Nanobody design against an HxlR-type helix-turn-helix protein

The target was an HTH hxlR-type domain-containing protein, and the sequence used may be just one domain of it. The site lay across several helices and their neighbouring loops.

Target sequence: MDDRWSLHIVRALAFGAARYTAILRAVGSPRDVLAARLRSLTDAGVVRAVPGEGRPAGYELTSKGRDLAQVILVLKKWGDLYGDPDMQRLEIFHDDCGHEFVAELHCRACGRGLVPGSLSTASETEAPGRLDVNL

Starting nanobody: QVQLQESGGGLVQAGGSLRLSCAASGRTSGLYAMAWFRQTPGKEREFVAAINLNDGDTLYADSVKGRLTISRGNAKNTVSLQMNVLKPDDTAVYYCAALDFGLFWYRWYWGQGTQVTVSS

In silico complex, binder last:
Amino acid sequence: MDDRWSLHIVRALAFGAARYTAILRAVGSPRDVLAARLRSLTDAGVVRAVPGEGRPAGYELTSKGRDLAQVILVLKKWGDLYGDPDMQRLEIFHDDCGHEFVAELHCRACGRGLVPGSLSTASETEAPGRLDVNL
Amino acid sequence: QVQLQESGGGLVQAGGSLRLSCAASGRTSGLYAMAWFRQTPGKEREFVAAINLNDGDTLYADSVKGRLTISRGNAKNTVSLQMNVLKPDDTAVYYCAALDFGLFWYRWYWGQGTQVTVSS
């Protein structure tokens, strides 16, 4: 993701914008910037154009794009906690349970959440050793 | 920070017209919409009109439809409120407001207000 406009487009599509004008309204970029970013996201397989007469009827997220939308929901959690204190947060509600939705990361294998210092990289035993990353 | 400067308020007779203006300055790159609200003493601040800065789409309170018109000015991040066929009930302090809205976070900014007084 090479700029803020790409994240805003993914957010707009994730929340139901589909037609070009609705995306433009939601994102607030210049029209030429939006068009270029939609093409770039299409080329990257993040969005696809919905066929229409002479021009697309709209855009939608691919499965790759929907997975990226999950990433920006984790970013929202971080921004809600550590972002500019003068900004109010948008509340998102989970329709299934009626509670506010907050994204969390859990290990697929054990179900536990992320613990600081509990991650490492690995390679095969006979390959170059584990990369030591000080984060 | 965003600063809002209103102008154009004053005294006008019923049936008359008045044009309010508001200019936003400072860090305006995230502004999504601008709006007018009004407040009479002892009452809650009331929405009047809003305009989306990206596409120019407008929204009006029912009480002012057909009489008041919000529009974008020639300068960036400037809006005006044309007020026609004014009634004594339109007497209020009129506040310009601007909505800074990013990915998931937003803030309203408010002007200091300008008095509009409609005499019978």
């Amino acid at each position: 993701m090479d700029d803020r406009w790409s994240l805003h487009i993914v957010r707009a599509l994730a929340f139901g914008a589909a037609r070009y004008t609705a995306i433009l309204r939601a994102v607030g970029s210049p029209r030429d910037v939006l068009a270029a970013r939609l093409r770039s996201l299409t080329d990257a397989g993040v969005v696809r154009a919905v066929p229409g007469e002479g021009r697309p009827a709209g855009y939608e997220l691919t499965s790759k794009g929907r997975d990226l939308a999950q990433v920006i929901l984790v970013l929202k959690k971080w921004g809600d906690l550590y972002g500019d204190p003068d900004m109010q947060r948008l509340e998102i509600f989970h329709d299934d349970c009626g509670h506010e939705f907050v994204a969390e990361l859990h290990c697929r294998a054990c179900g536990r959440g992320l613990v600081p210092g509990s991650l490492s990289t690995a390679s095969e035993t006979e390959a170059p050793g584990r990369l030591d990353v000080n984060l | 920070q965003v600063q809002l400067q209103e102008s154009g308020g004053g005294l006008v007779q019923a049936g008359g017209s008045l044009r309010l203006s508001c200019a936003a300055s400072g860090r305006t790159s995230g502004l999504y919409a601008m709006a007018w609200f009004r407040q009479t003493p002892g009452k809650e601040r009331e929405f009047v009109a809003a305009i989306n800065l990206n596409d120019g789409d407008t929204l009006y309170a029912d009480s002012v439809k057909g009489r008041l018109t919000i529009s974008r000015g020639n300068a960036k991040n400037t809006v005006s409120l044309q007020m026609n066929v004014l009634k004594p009930d339109d007497t209020a302090v009129y506040y310009c407001a601007a909505l800074d809205f990013g990915l998931f976070w937003y803030r309203w900014y408010w002007g200091q207000g300008t008095q509009v007084t409609v005499s019978s």

Numbering runs sequentially along each chain, without an antibody scheme. All structures and outcomes were computed, and none was confirmed by experiment.

In the starting model, binder CDR3 residues Leu103 to Arg107 lay against the helices and the loop spanning target Asp86 to Leu90, while CDR2 gathered around target Arg25. Each mutant was built on the current lead, initially this starting nanobody. All substitutions were in the binder.

1. N52H + F101N + F104G. Binder Asn52 had rested on target Arg25, and Phe101 had grazed target Arg11 and Leu90. Binder Phe104 had packed against target Arg11, Phe15, Ile72, Lys76, Leu90 and Ile92. The set weakened predicted affinity and gave no reliable pose. Removing the well-surrounded ring at 104 was a plausible cause, though it was not tested alone.

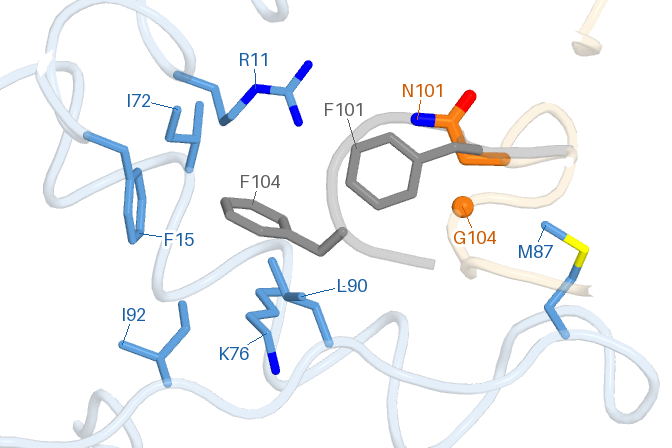
F104G and F101N overlaid on the earlier pose near target Arg11, Ile72 and Leu90, with old side chains gray, new ones orange and target residues blue. Throughout, dashed lines are the polar contacts of just the one model drawn; the discussion ignores those that don't recur across predictions.

2. D100R + F101V + R107K. Binder Asp100 and Phe101 had made only marginal contact, while Arg107 had formed a salt bridge with target Asp86. Per the model, the mutant probably impaired recognition, and its placement was uncertain. Lysine kept the charge at 107 but lacked arginine's broad hydrogen-bonding group; the charge reversal at 100 could equally have mattered.

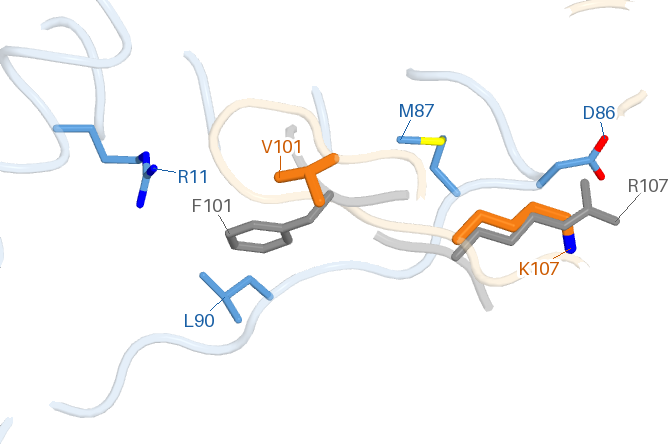
R107K and F101V with target Arg11, Asp86, Met87 and Leu90.

3. F101V + W105E + R107K. Alongside the same changes at 101 and 107, this replaced binder Trp105, which had packed on target Lys76, Gly79, Met87 and Arg89 and hydrogen-bonded to Asp80. With these included, the binder was expected to underperform the current lead. No dependable pose emerged. Glutamate would have put a negative charge near target Asp80 in place of a large ring and its hydrogen-bond donor.

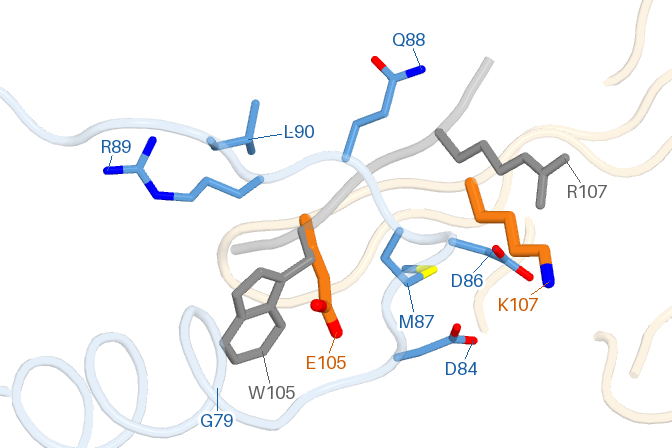
W105E and R107K with target Gly79, Asp86, Met87 and Arg89.

4. N52Y + D55Q + L103Y. Binder Asn52 and Asp55 had engaged target Arg25, the latter through a salt bridge, and Leu103 had sat against target Leu7, His8 and Arg11. The mutant was predicted to bind more weakly than the current lead and could not be placed with confidence. Two bulky tyrosines may have crowded the interface, and glutamine could not preserve the charge pair.

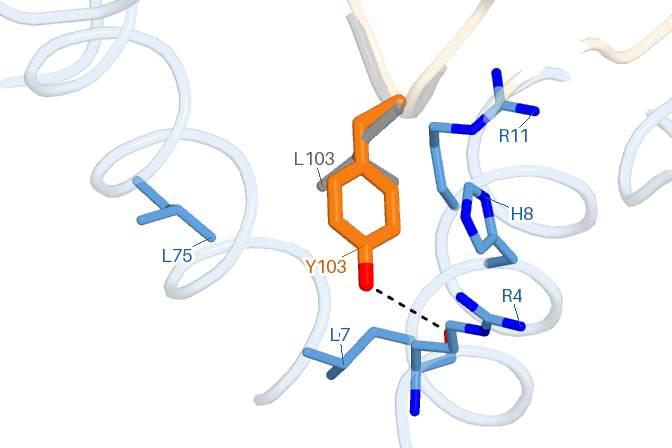
L103Y with target Leu7, His8, Arg11 and Leu75.

5. F101Y + F104Y + Y106F. Binder Phe101 had been peripheral, Phe104 had been enclosed by target side chains, and Tyr106 had lain on target Gln88 and Arg89. Predicted affinity fell, and the pose was unresolved. Each substitution only added or removed a hydroxyl. One at 104 may have suited its largely nonpolar surroundings poorly.

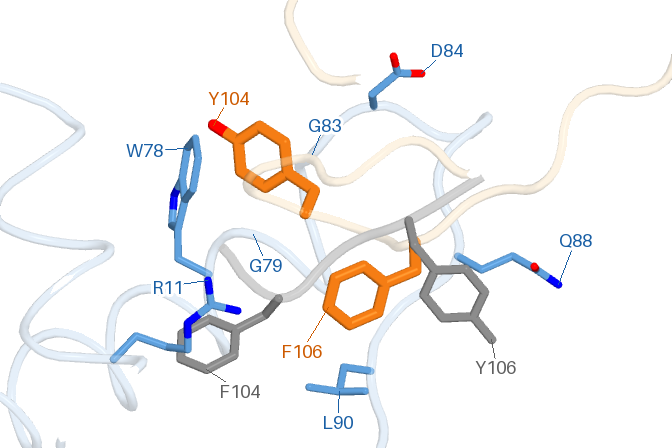
F104Y and Y106F overlaid on the earlier pose near target Arg11, Gln88 and Leu90.

6. N54F + F101R. Binder Asn54 had hydrogen-bonded to the backbone of target Arg25 and touched Gly28, while Phe101 had hardly reached the target. Per the model, the pair greatly enhanced recognition, and it became the current lead. Phe54 packed on target Arg4, Trp5 and Pro30, and Arg101 hydrogen-bonded to the target Val27 backbone. CDR1 joined in, with binder Ser29 bonding to target Arg4 and binder Tyr32 to the target Gly28 backbone. Binder Asp57 lost its salt bridge to target Arg25. An aromatic patch and new backbone bonds apparently outweighed that loss, though the two substitutions shared the credit.

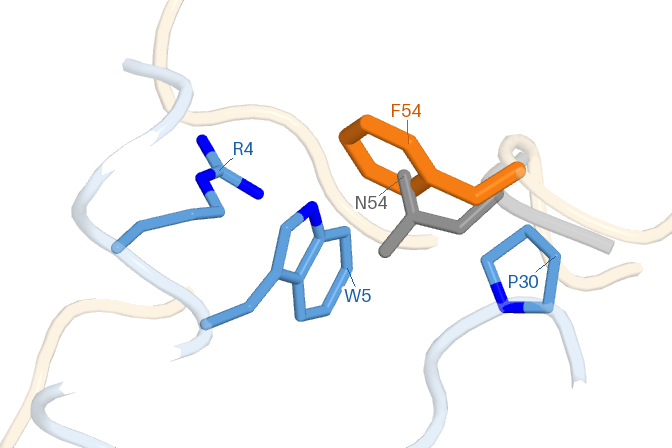
N54F with target Arg4, Trp5 and Pro30, the old binder overlaid on the new pose.

7. Y32F + F54N + D100F. Binder Tyr32 had bonded to target Gly28, Phe54 had covered target Arg4, Trp5 and Pro30, and Asp100 had brushed target Met87. With these substitutions, the binder was expected to fall behind the current lead. Phe32 kept its packing but lost the hydrogen bond, Asn54 no longer reached target Arg4, and Phe100 found no stable partner. The smaller side chain at 54 probably covered its patch less well.

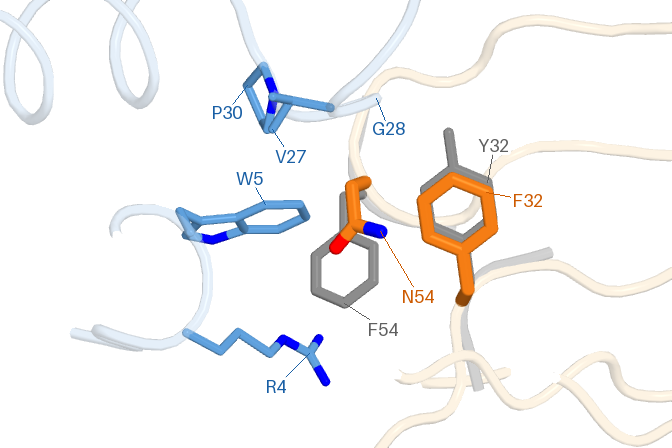
F54N and Y32F with target Arg4, Trp5, Gly28 and Pro30.

8. R101P + W105Y. Binder Arg101 had bonded to the target Val27 backbone, and Trp105 to target Asp80. Predicted binding was much weaker than the current lead's, with no trustworthy pose. Proline could not donate a hydrogen bond and may have bent CDR3, while tyrosine offered a smaller ring with a differently placed donor.

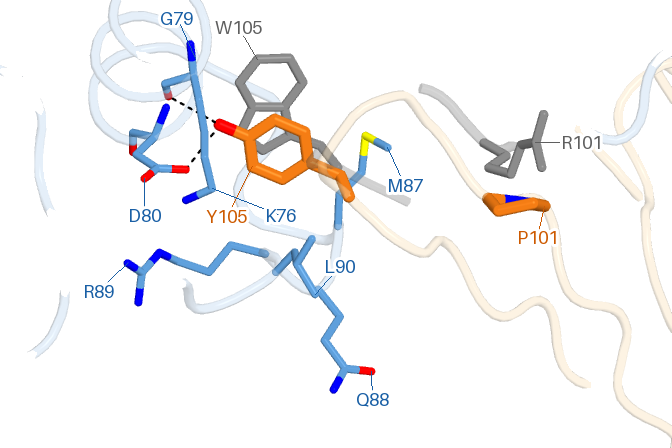
W105Y and R101P with target Lys76, Asp80, Met87 and Arg89.

9. D55N + G102K + Y106W. Binder Asp55 had touched target Pro30, Gly102 had grazed target His8, and Tyr106 had packed on target Gln88 and paired with its backbone. The set improved predicted affinity and became the current lead. Asn55 hydrogen-bonded to the backbone of target Gly28 and Ser29, and Lys102 lay on target Met87. Trp106 kept the backbone pairing, added another bond to target Gln88 and extended over Arg89 and Leu90. Binder Tyr32 lost its hydrogen bond. The new amide donor and the larger ring both seemed well matched to these loops.

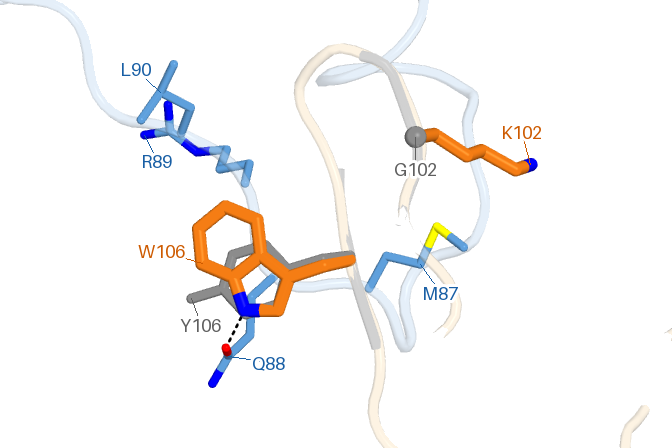
Y106W and G102K with target Met87, Gln88, Arg89 and Leu90.

10. S29P + N52H + F104L. Binder Ser29 had made a backbone hydrogen bond to target Arg4, and Asn52 had bonded to the target Gly28 backbone. Binder Phe104 had packed on target Arg11, Ile72, Lys76 and Leu90. Per the model, recognition was severely impaired, and no clear pose remained. Leucine may have underfilled the space at 104, though either other substitution could have disturbed a hydrogen bond.

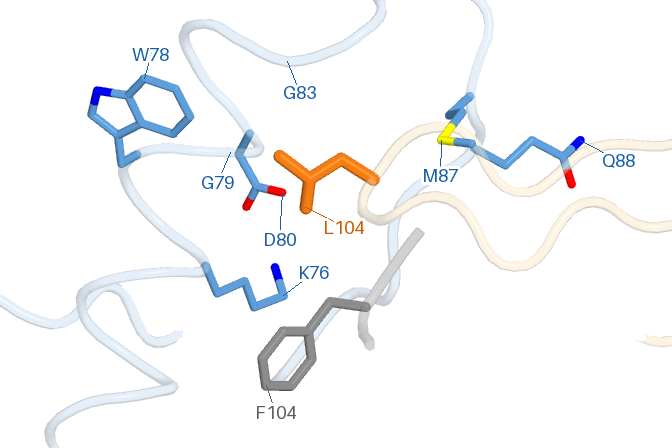
F104L overlaid on the earlier pose near target Lys76, Gly79 and Met87.

11. K102G + W105S. Binder Lys102 had rested on target Met87, and Trp105 had spanned target Lys76 to Arg89. With both included, the binder was expected to trail the current lead. Gly102 scarcely touched the target, and Ser105 kept only target Met87, losing the Asp80 bond. Binder Phe104 picked up target Leu73 and Ile92, which apparently did not make up for the lost bulk.

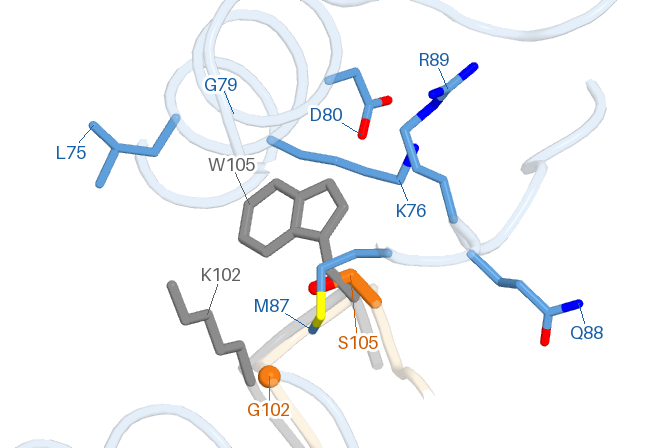
W105S and K102G with target Lys76, Asp80, Met87 and Arg89.

12. N52H + F54L + D100Y. Binder Asn52 had bonded to target Gly28, Phe54 had covered the target Trp5 patch, and Asp100 had packed on target Met87. Far weaker binding was predicted, and the model settled on no pose. Leucine kept the hydrophobicity at 54 but lacked a flat face. However, every mutant carrying His52 had lost its pose, so the cause stayed ambiguous.

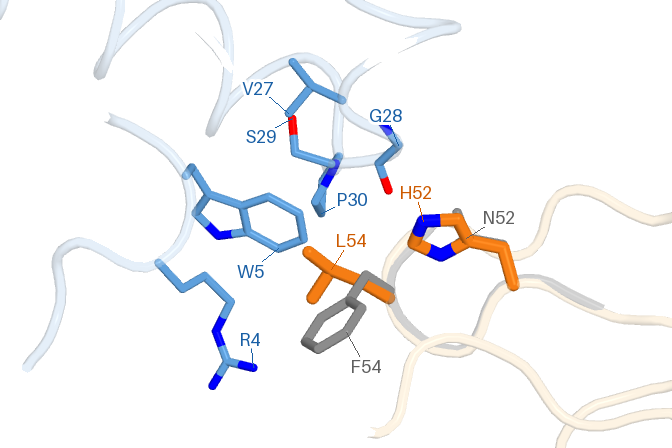
F54L and N52H overlaid on the earlier pose near target Trp5, Gly28 and Pro30.

13. F54L + N55S + R107D. Binder Phe54 had packed around target Trp5, Asn55 had bonded to target Gly28 and Ser29, and Arg107 had paired with target Asp86. Predicted affinity dropped sharply, leaving no credible pose. Aspartate at 107 would be expected to repel target Asp86, and serine may have been too short to replace Asn55.

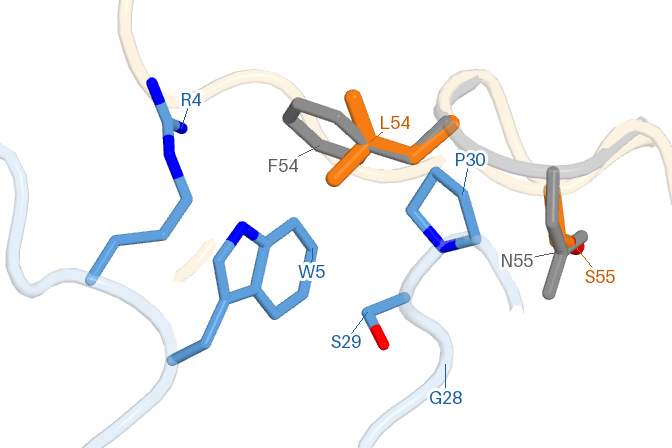
F54L and N55S overlaid on the earlier pose near target Trp5, Gly28, Ser29 and Pro30.

14. N55D + K102G + W106S. Binder Asn55 had bonded to the target backbone, while Lys102 and Trp106 had together covered target Met87 to Leu90. Per the model, recognition suffered greatly. Asp55 only touched target Pro30, Gly102 left target Met87, and Ser106 retained just the backbone pairing with target Gln88. Binder Arg107 gained a salt bridge to target Asp84. The result suggested that backbone pairing needed side-chain packing to support it.

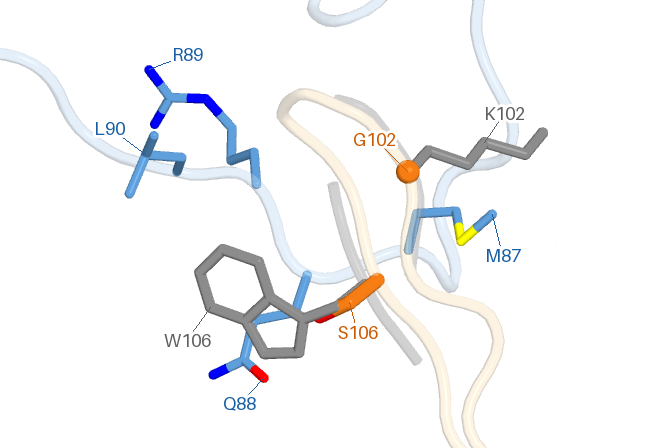
W106S and K102G with target Met87, Gln88, Arg89 and Leu90.

15. F54Y + F104I. Binder Phe54 had lain on target Arg4, Trp5 and Pro30, and Phe104 among target Arg11, Ile72, Lys76 and Leu90. With this pair, the binder was expected to fall far short of the current lead, and its position was uncertain. Branched isoleucine may have fitted poorly where a flat ring had been, but the hydroxyl at 54 was also suspect.

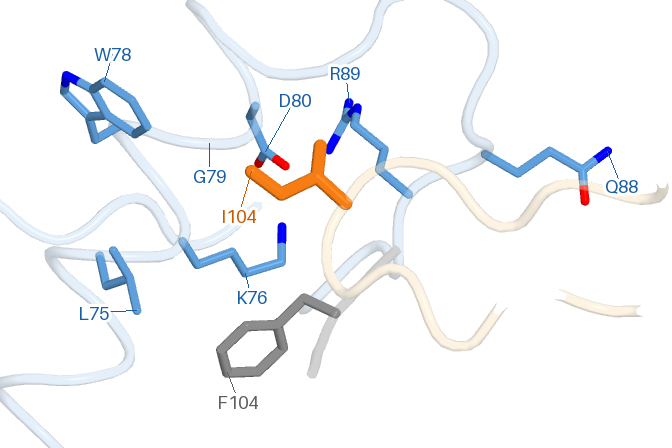
F104I overlaid on the earlier pose near target Leu75, Lys76 and Gly79.

16. S29Y + Y32R + F54Y. Binder Ser29 had bonded to target Arg4, Tyr32 had packed on target Gly28, and Phe54 on the target Trp5 patch. The mutant was predicted to bind much more weakly. Tyr29 hardly reached target Arg4, although Tyr54 bonded to it. Arg32 bonded to the target Val27 backbone, while binder Arg101 lost that bond and sat near the like charge of target Arg11. The added arginine may have displaced Arg101 into a repulsive position.

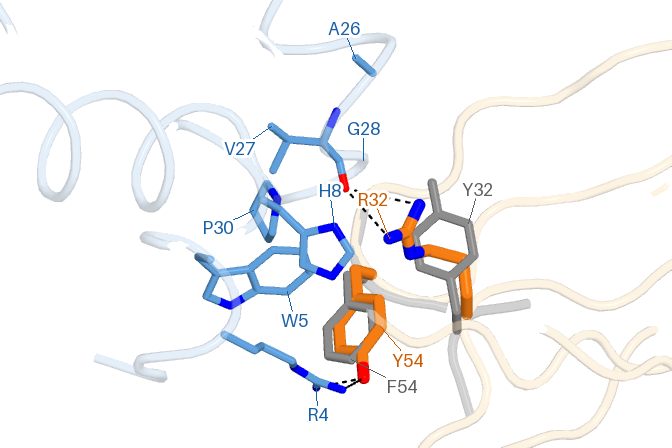
F54Y and Y32R with target Arg4, Trp5, Val27 and Gly28.

17. Y32V + W106Y. Binder Tyr32 had packed on target Gly28, and Trp106 on target Gln88, Arg89 and Leu90. The pair reduced predicted affinity. Val32 made no lasting contact, and Tyr106 reached only target Gln88. Both smaller side chains covered less of the target, which probably explained the decline.

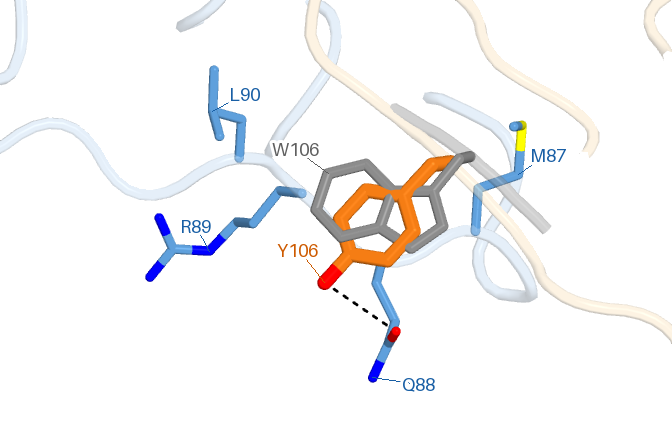
W106Y with target Met87, Gln88, Arg89 and Leu90.

18. S29D + Y32F + D100E. Binder Ser29 had bonded to target Arg4, Tyr32 had rested on target Gly28, and Asp100 on target Met87. Per the model, the set probably enhanced recognition, and it became the current lead. Phe32 packed on target Trp5 as well as Gly28, Glu100 stayed on target Met87, and Asp29 only grazed target Arg4. The extra aromatic contact may have helped, but Y32F had also appeared in the lower-ranked mutant 7, and the contacts did not fully explain the gain.

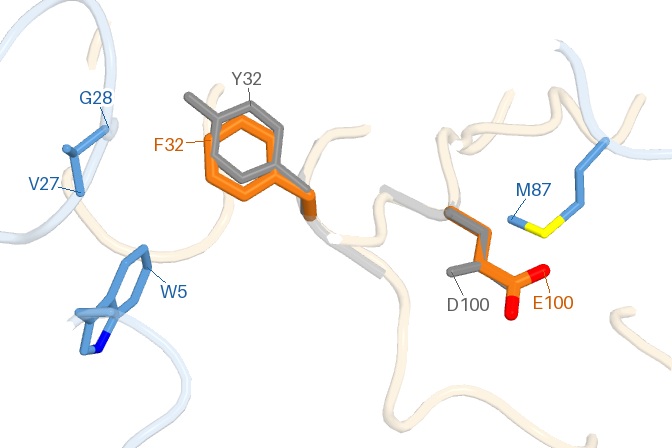
Y32F and D100E with target Trp5, Val27, Gly28 and Met87.

Mutant 18 was the best design overall, carrying forward the substitutions of mutants 6 and 9. Its interface was modelled with confidence, and its predicted binding was far better than the starting nanobody's.

Final nanobody: QVQLQESGGGLVQAGGSLRLSCAASGRTDGLFAMAWFRQTPGKEREFVAAINLFNGDTLYADSVKGRLTISRGNAKNTVSLQMNVLKPDDTAVYYCAALERKLFWWRWYWGQGTQVTVSS

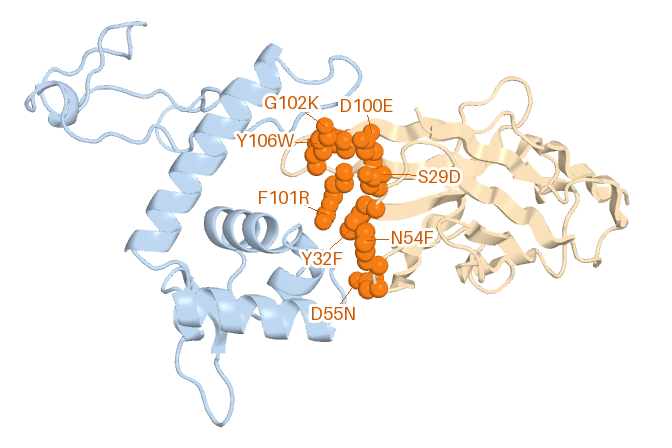
The final complex, with the target pale blue, the binder pale orange and side chains that differ from the start as orange spheres.

Because substitutions always came in groups, the preferences at single positions remained inferences. The predictions favored a CDR3 core of Leu103 against target Leu7, His8 and Arg11, Phe104 between target Arg11, Ile72, Lys76 and Leu90, and Trp105 bonded to target Asp80. Along the adjoining target loop, they favored binder Trp106 over Gln88 to Leu90, Arg107 opposite Asp86, and Glu100 and Lys102 on Met87.

At the second patch, they favored binder Phe54 and Phe32 around target Trp5, with binder Asn52, Asn55 and Arg101 donating hydrogen bonds to the backbone of target Val27 to Ser29. They disfavored mutants that shrank the rings at 32, 54 or 104 to 106, added a hydroxyl at 54 or 104, enlarged Asn52, placed an acid at 105 or 107, or put a second arginine at 32.